What a nanobody needs to fit an ArsR family transcriptional regulator

The target is an ArsR family transcriptional regulator from Pseudomonadota, possibly just one domain of it: MDAFSIQKARREQTRWRVLCWLDAHRPERMTDLALLALVQTLYQDATIHELQRELDYLADRNLLSIKRKGERWAMRLTYQGVDIVEYTVPCPDGIGRPKNPA

The starting binder is a nanobody of 117 residues: EVQLVESGGGLVQPGGSLRLSCAASGGTSSIRIWGWFRQAPGKEREFVAAINADEGTTAYADSVKGRFTISADNSKNTAYLQMNSLKPEDTAVYYCAKENRYGGFDWGQGTLVTVSS

In silico complex, binder last:
Amino acid sequence: MDAFSIQKARREQTRWRVLCWLDAHRPERMTDLALLALVQTLYQDATIHELQRELDYLADRNLLSIKRKGERWAMRLTYQGVDIVEYTVPCPDGIGRPKNPA
Amino acid sequence: EVQLVESGGGLVQPGGSLRLSCAASGGTSSIRIWGWFRQAPGKEREFVAAINADEGTTAYADSVKGRFTISADNSKNTAYLQMNSLKPEDTAVYYCAKENRYGGFDWGQGTLVTVSS
């Protein structure tokens, strides 16, 4: 697997895991610092900027909303994001959702 | 499905220590990511610590860094939270979480930690 494919998989997995963690935390918002800590259990070298880029990616697609308060971000799933996590709609390209739920 | 049972909560004086345990049973999973969260009265639930038990990588909220240590014993399917130098603001219900095969968390019922004189 080349470096391009590894980075693509990492971005797609990060996007999926963020949606799942937000779903498990509902209805409360989760901060970017808390999400970064969780991402770092998968990708130890993950940075806040890398995470914020993926959060912007998901927000641009209306899968989560971001409340920005200074440098701190707080996220919550939209209804569209919930539909992705619950497998009630097709998953868009760029999100690493497993093909089948349990 | 995974069932999570927390234990070790209680009343402790400021400056004291407490060790929480979380034993997982039922279901099967190769995923080894554990987390601890807490919720103080009238506040939102917040992240405390996480560990990838396969790699040993850990992460902590700034408010507990240096005082709390998360660990896991894969042979016992159990995670621990060692809490040292406890402060009144650490008073909360502490929830264990374990990542499921979908990337989300299964949650325990919570254990109360009270830090008071």
């Amino acid at each position: 697997m080349d470096a391009f494919s590894i980075q693509k998989a990492r971005r797609e997995q990060t996007r999926w895991r963020v949606l799942c963690w937000l779903d498990a935390h509902r209805p409360e918002r989760m901060t970017d610092l808390a999400l970064l800590a969780l991402v770092q259990t998968l990708y130890q070298d993950a940075t806040i900027h890398e995470l914020q880029r993926e959060l912007d990616y998901l927000a641009d697609r209306n899968l989560l909303s971001i409340k920005r308060k200074g440098e701190r971000w707080a996220m919550r799933l939209t209804y569209q994001g919930v539909d992705i996590v619950e497998y009630t709609v097709p998953c868009p390209d760029g999100i690493g959702r497993p093909k089948n739920p349990a | 499905e995974v069932q999570l049972v927390e234990s070790g909560g209680g009343l402790v004086q400021p400056g004291g220590s407490l060790r929480l345990s979380c034993a997982a049973s039922g279901g099967t999973s190769s995923i080894r990511i554990w987390g601890w969260f807490r919720q103080a009265p009238g506040k939102e639930r917040e992240f405390v610590a996480a560990i990838n038990a396969d790699e040993g990588t850990t992460a902590y909220a700034d408010s507990v860094k240096g005082r709390f240590t998360i660990s896991a014993d894969n042979s016992k399917n159990t995670a621990y939270l060692q809490m040292n130098s406890l402060k009144p603001e650490d008073t909360a219900v502490y929830y264990c979480a374990k990542e499921n095969r979908y990337g989300g968390f299964d949650w325990g019922q919570g254990t109360l930690v009270t830090v008071s004189s």

The site on the target includes a helical stretch from Trp16 to His25, another from Ala34 to Leu42, and loop residues such as Glu28, Met30, Gln44, Tyr87, Pro101 and Ala102. Numbering runs sequentially along each chain, with no antibody scheme applied. All structures and binding effects here are computed, and only experiments could confirm them.

Each variant makes one substitution in the parent, the leading design at that point. The first parent is the starting nanobody, which cannot be placed reliably on the target.

What happens when Phe105Tyr adds a hydroxyl to a ring in the binder's CDR3 loop?

Result: the variant ranks worse and is set aside. Neither it nor the parent has a dependable position on the target, so contacts cannot explain the drop.

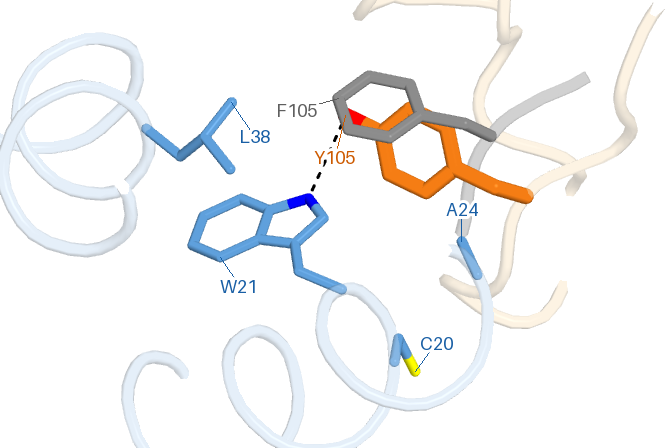
Phe105Tyr, with the old side chain in gray, the new one in orange, and target Cys20, Trp21, Ala24 and Leu38 in blue. Only one of the repeated predictions is pictured each time, with dashes for its possible hydrogen bonds; a bond that most other predictions lack is treated as absent in the text.

How does Ile51Arg, which brings a positive charge into CDR2, compare?

Result: the ranking is about the same, and the parent stays. The binding arrangement is uncertain with either residue, so this says little about the surroundings of position 51.

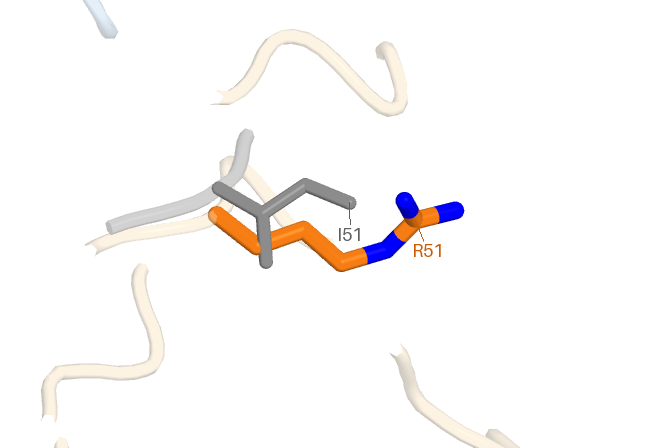
Ile51Arg, with no target residue near enough to be drawn.

What does Phe105Met do by trading the CDR3 ring for a flexible hydrophobic chain?

Result: this variant ranks worse, so Phe105 remains. Again there is no trustworthy complex to inspect, but hydrophobic character alone does not seem enough to replace phenylalanine.

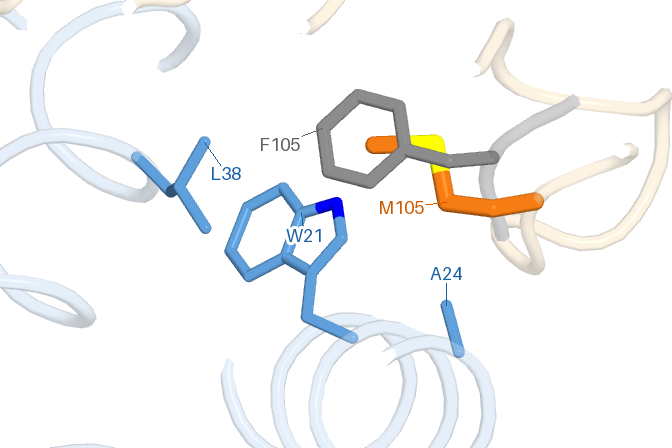
Phe105Met beside target Trp21, Ala24 and Leu38.

What follows when Thr57Tyr puts an aromatic ring in CDR2?

Result: the variant ranks better and becomes the parent. A credible binding arrangement now appears, with binder Tyr57 lying against target Thr41 and Gln44. The broad ring plausibly covers surface that the short threonine cannot reach.

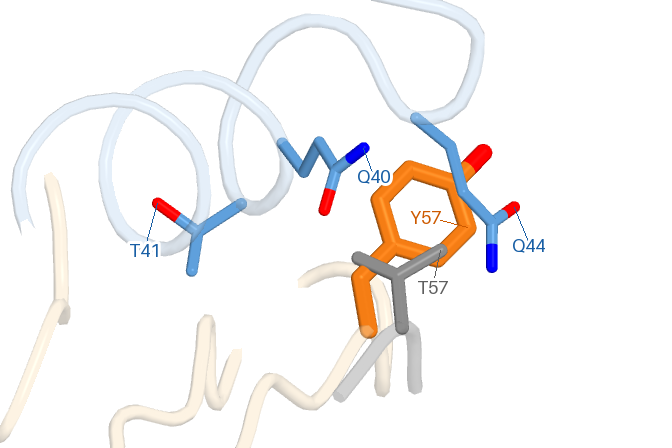
Thr57Tyr with target Gln40, Thr41 and Gln44.

How does the binder fare when Glu99Asp shortens an acidic side chain in CDR3?

Result: it is predicted to bind far more tightly, and Asp99 is carried forward with Tyr57. Both acids form a salt bridge with target Arg17, so the contacts do not explain the gain. Aspartate, one methylene shorter, may hold the charge at a more suitable distance or give up less freedom on binding.

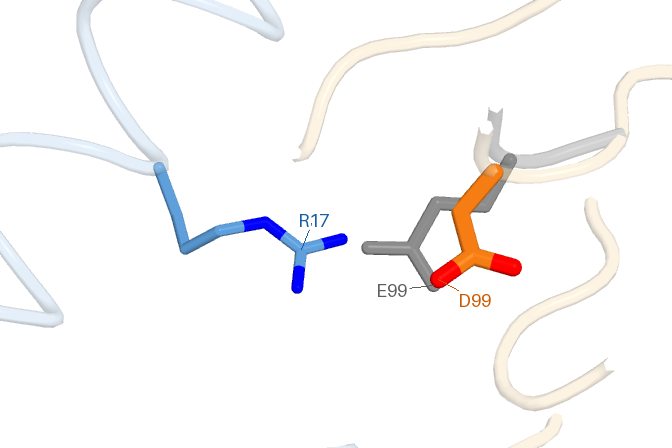
Glu99Asp with target Arg17.

What comes of Tyr102Trp, which enlarges an aromatic residue in CDR3?

Result: the ranking is essentially unchanged, and the parent is kept. Like tyrosine, tryptophan makes a backbone hydrogen bond to target Trp16 and rests against target Pro101. It loses the hydrogen bonds to the backbone of target Pro101 and Ala102, and both it and binder Arg101 stop touching that alanine. These losses appear to cost little, or to be offset.

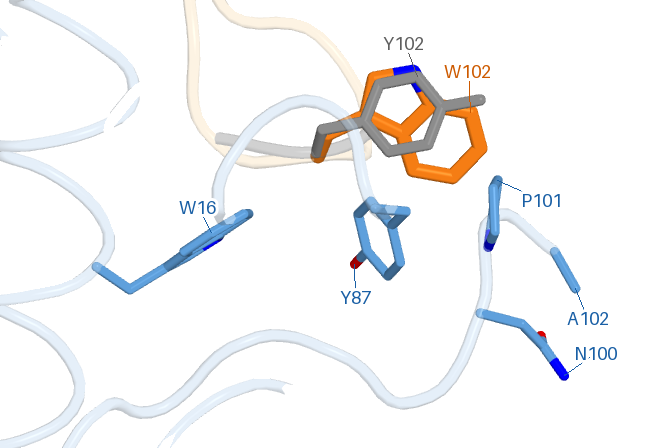
Tyr102Trp among target Trp16, Tyr87, Asn100, Pro101 and Ala102.

What is the effect of Tyr57Ile, a branched aliphatic replacement in CDR2?

Result: predicted binding is weaker, so Tyr57 stays. Isoleucine still meets target Gln44 but no longer Thr41. A flat ring seems better shaped to span both.

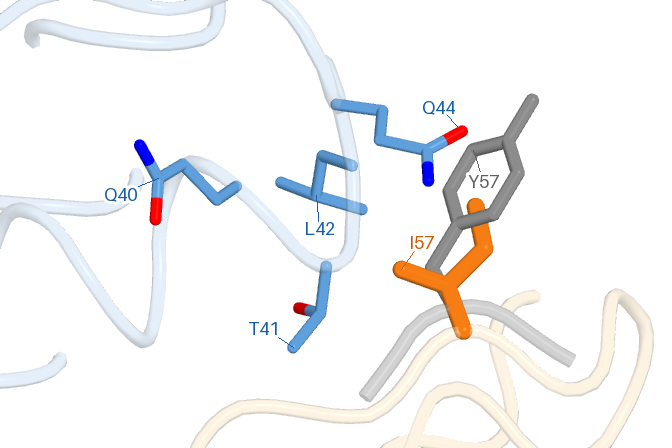
Tyr57Ile with target Gln40, Thr41, Leu42 and Gln44.

How does Tyr102Gln, a slimmer polar residue in CDR3, compare?

Result: the variant ranks better and takes over as parent. Binder Gln102 keeps the backbone hydrogen bond to target Trp16 and now also nestles against that residue. It still touches target Ala102 and hydrogen bonds to its backbone, but leaves Pro101. Elsewhere, binder Ile33 gains contact with target Thr41. A flexible amide may let the loop settle more comfortably than either ring does.

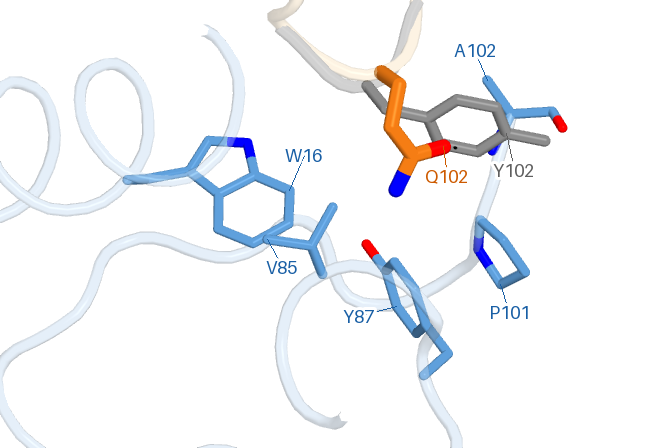
Tyr102Gln among target Trp16, Val85, Tyr87, Pro101 and Ala102.

What happens when Phe105Arg introduces a charge at this CDR3 position?

Result: the variant ranks far worse and is dropped. In the parent, Phe105 sits against target Trp21 and Leu38, whereas with arginine the binder can no longer be placed with confidence. A charge is likely a poor match for this hydrophobic patch. Since tyrosine and methionine also ranked worse in the starting design, the position appears to prefer a plain aromatic ring.

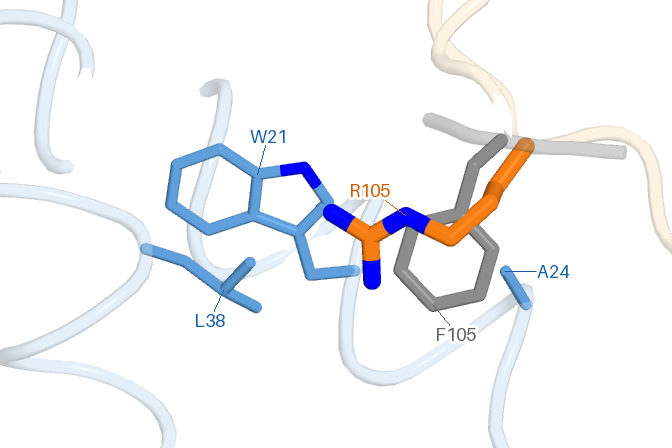
Phe105Arg laid onto the parent's pose, with target Trp21, Ala24 and Leu38.

What does Ile31Val do by trimming one carbon from a CDR1 side chain?

Result: the two designs rank about level, and Ile31 is retained. Isoleucine only grazes target Arg17, and valine makes no consistent contact. Binder Gln102 also shifts, giving up its packing against target Trp16 for Tyr87 and Pro101. Position 31 seems peripheral, and Gln102 evidently has more than one acceptable resting place.

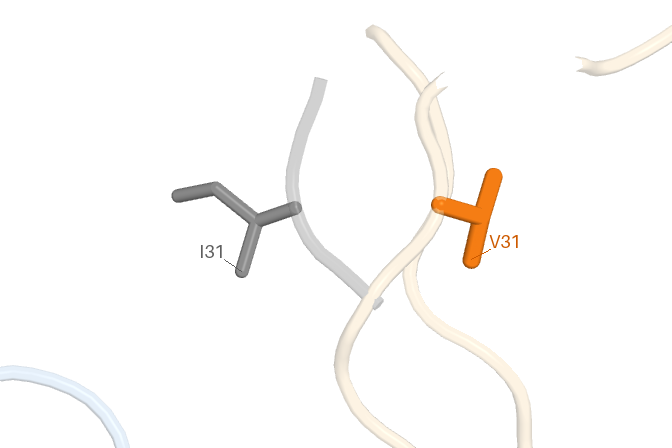
Ile31Val, with the parent laid onto the new pose and no target residue close enough to show.

How does the design respond when Gly104Gln adds a side chain in CDR3?

Result: it is expected to bind much more weakly, so glycine stays. Gly104 only brushes target Cys20 and Trp21, while glutamine presses against Cys20 and Val85 and hydrogen bonds to the Val85 backbone. However, binder Ile33 loses target Thr41, binder Arg45 loses its backbone hydrogen bond to target Glu28, and binder Gln102 moves from target Trp16 toward Pro101. The added bulk probably shifts the whole binder, so local gains come with distant losses.

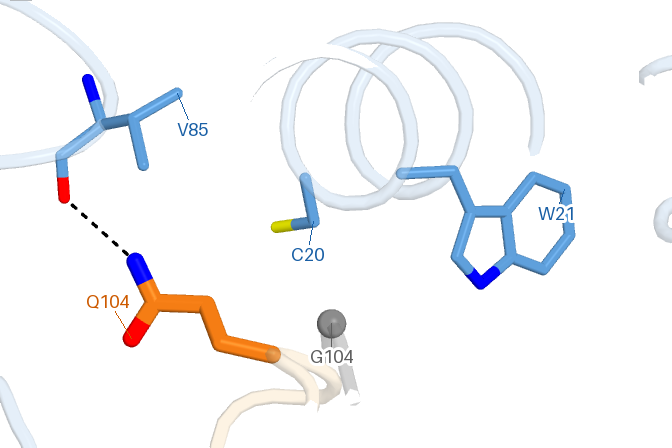
Gly104Gln with target Cys20, Trp21 and Val85.

What follows from Ala50Arg, a long charged side chain at the start of CDR2?

Result: the ranking is far worse, and the parent stands. Alanine makes only light contact with target Leu38 and Thr41, and with arginine no reliable complex emerges. There may be too little room against this helix for a large charged group.

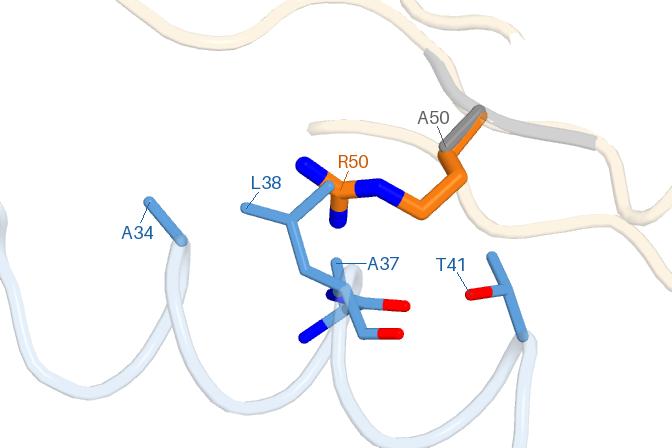
Ala50Arg laid onto the parent's pose, with target Ala34, Ala37, Leu38 and Thr41.

What does Gly103Ile, a beta-branched residue in CDR3, bring?

Result: much weaker binding is predicted, and Gly103 is kept. Glycine makes a backbone hydrogen bond to target Arg17, whereas isoleucine lies against target Ala102 instead. New hydrogen bonds join binder Asp99 to target Trp21 and the binder Arg101 backbone to target Arg17. Yet binder Gln102 loses both its bond and its packing with target Trp16, touching Pro101 instead, and binder Ile33 leaves target Thr41. The loop seems to rearrange into a poorer fit.

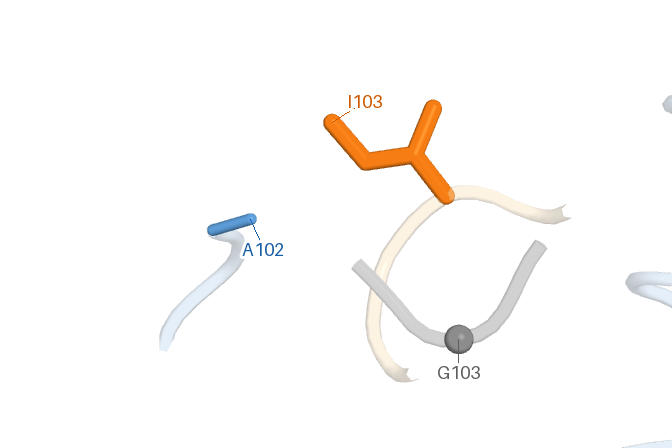
Gly103Ile with target Ala102, the parent laid onto the new pose.

What happens when Tyr57Phe removes the hydroxyl from the CDR2 ring?

Result: there is no clear change in ranking, and Tyr57 continues. Phenylalanine covers target Thr41 and Gln44 just as tyrosine does. Taken with the isoleucine variant, this suggests that the ring matters and the hydroxyl adds little.

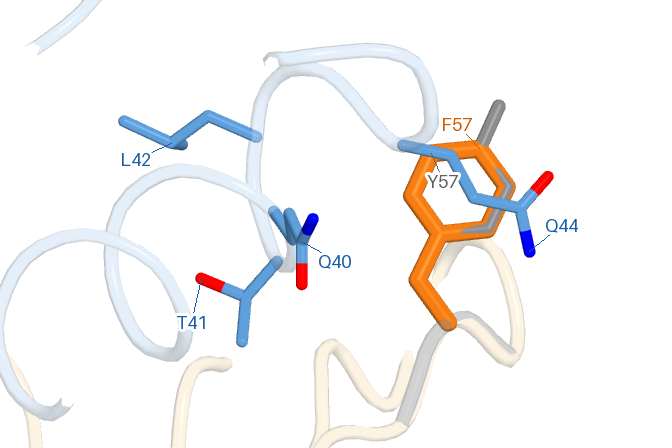
Tyr57Phe with target Gln40, Thr41, Leu42 and Gln44.

How does Gly103Arg, with its flexible charged side chain in CDR3, fare?

Result: it ranks far worse than the parent, which remains. The backbone bond from position 103 to target Arg17 disappears, and the new arginine only skims target Cys20, Asp23 and Ala24. Binder Gln102 again loses both interactions with target Trp16 and gains Pro101. Similar disruption from two such different residues points to size or backbone shape more than charge.

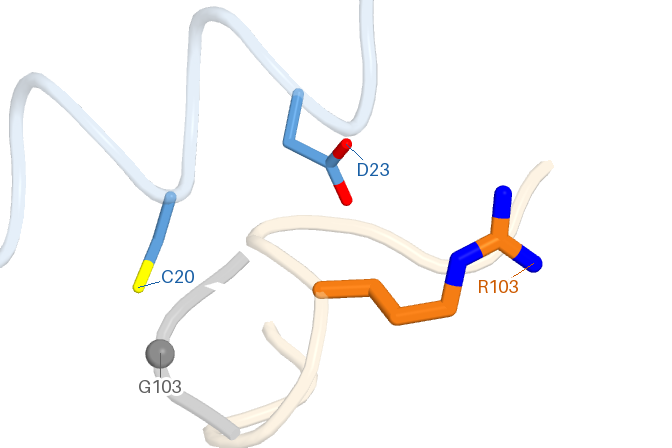
Gly103Arg with target Cys20 and Asp23, the parent laid onto the new pose.

What is the effect of Ile51Val, a smaller branched residue in CDR2?

Result: predicted binding is about equal, so the parent is unchanged. Both residues make only glancing contact with target Thr41, and the missing carbon probably contributes little to the interface.

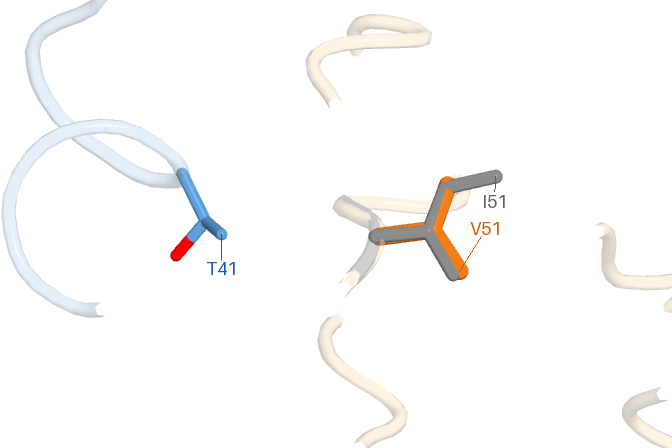
Ile51Val with target Thr41.

What comes of Asn52Ile, which replaces a CDR2 amide with a hydrocarbon?

Result: the variant ranks far worse and is discarded. Binder Asn52 rests against target Thr41 and hydrogen bonds to its backbone. An isoleucine side chain cannot make such a bond, and the variant's placement becomes uncertain. Asparagine may therefore act as a polar anchor, though the change in shape could also matter.

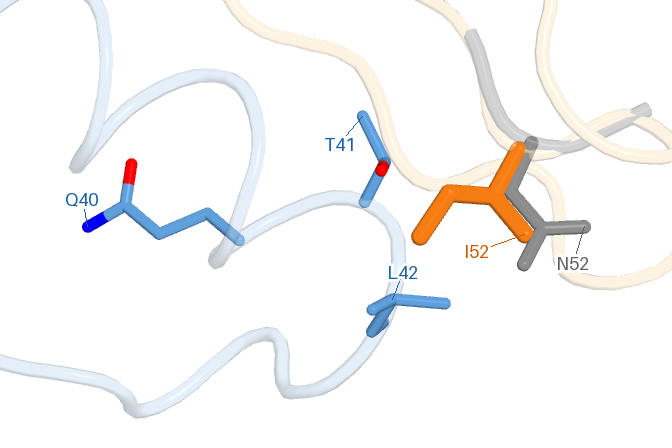
Asn52Ile laid onto the parent's pose, with target Gln40, Thr41 and Leu42.

How does Ile51Leu, which moves the branch point of a CDR2 side chain, compare?

Result: it ranks alongside the parent, and Ile51 stays. Leucine has the same marginal contact with target Thr41. Valine and, in the starting design, arginine were also neutral, so the target seems to ask little of this position.

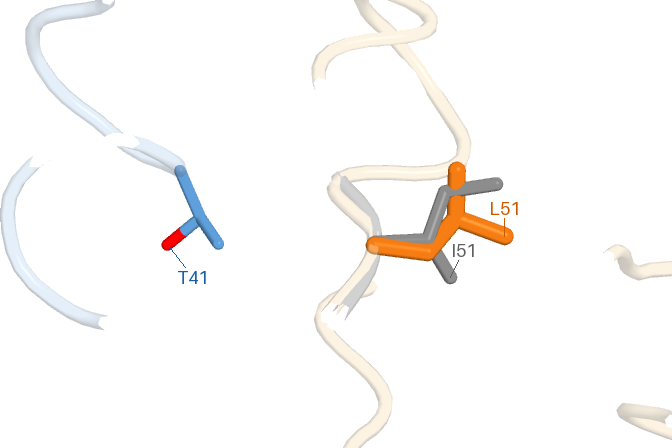
Ile51Leu with target Thr41.

What does Gly103Leu do with a hydrophobic side chain that branches farther from the CDR3 backbone?

Result: the variant is predicted to bind far more weakly and is not adopted. Leucine keeps the backbone hydrogen bond to target Arg17 and adds packing against Trp16 and Arg17. But binder Gln102 loses its packing with target Trp16 and its bond to the target Ala102 backbone, while binder Ile33 loses target Thr41. Keeping the Arg17 bond is thus not sufficient. The loop probably needs glycine's small size or backbone freedom.

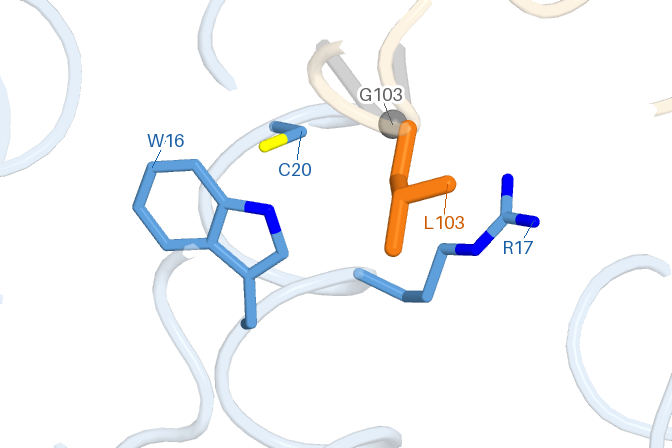
Gly103Leu with target Trp16, Arg17 and Cys20.

The best design overall carries Thr57Tyr, Glu99Asp and Tyr102Gln. It ranks far better than the start and has a confidently predicted interface.

Its sequence is: EVQLVESGGGLVQPGGSLRLSCAASGGTSSIRIWGWFRQAPGKEREFVAAINADEGYTAYADSVKGRFTISADNSKNTAYLQMNSLKPEDTAVYYCAKDNRQGGFDWGQGTLVTVSS

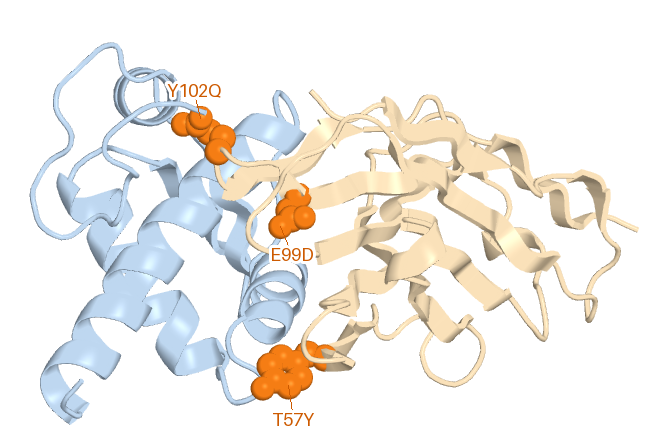
The final complex, with the target in pale blue, the binder in pale orange and the side chains that differ from the start as orange spheres.

What, then, does this target want from a binder? In CDR3, the predictions favor the short acid Asp99, which paired with target Arg17 when introduced, and the flexible polar Gln102 between target Trp16 and Ala102. They favor glycines at binder positions 103 and 104, close to the target helix, and phenylalanine at 105 against target Trp21 and Leu38.

Around target Thr41, they favor an aromatic ring at binder position 57, asparagine at 52 for its hydrogen bond, and the small alanine at 50. Binder positions 31 and 51 tolerate the replacements tried.

Other modelled contacts go untested by substitution. Binder Ile33 meets target Thr41 and Leu42. In the framework, binder Phe37, Phe47 and Trp107 cover target Ala24, His25, Met30, Ala34, Ala37 and Leu38, while binder Gln39, Glu44 and Arg45 gather around target Glu28.

The predictions argue against adding side chains at binder positions 103 and 104, placing arginine at 50 or 105, or swapping Asn52 or the ring at 57 for isoleucine. They favor preserving the fit of the whole interface over gaining extra contacts at one spot.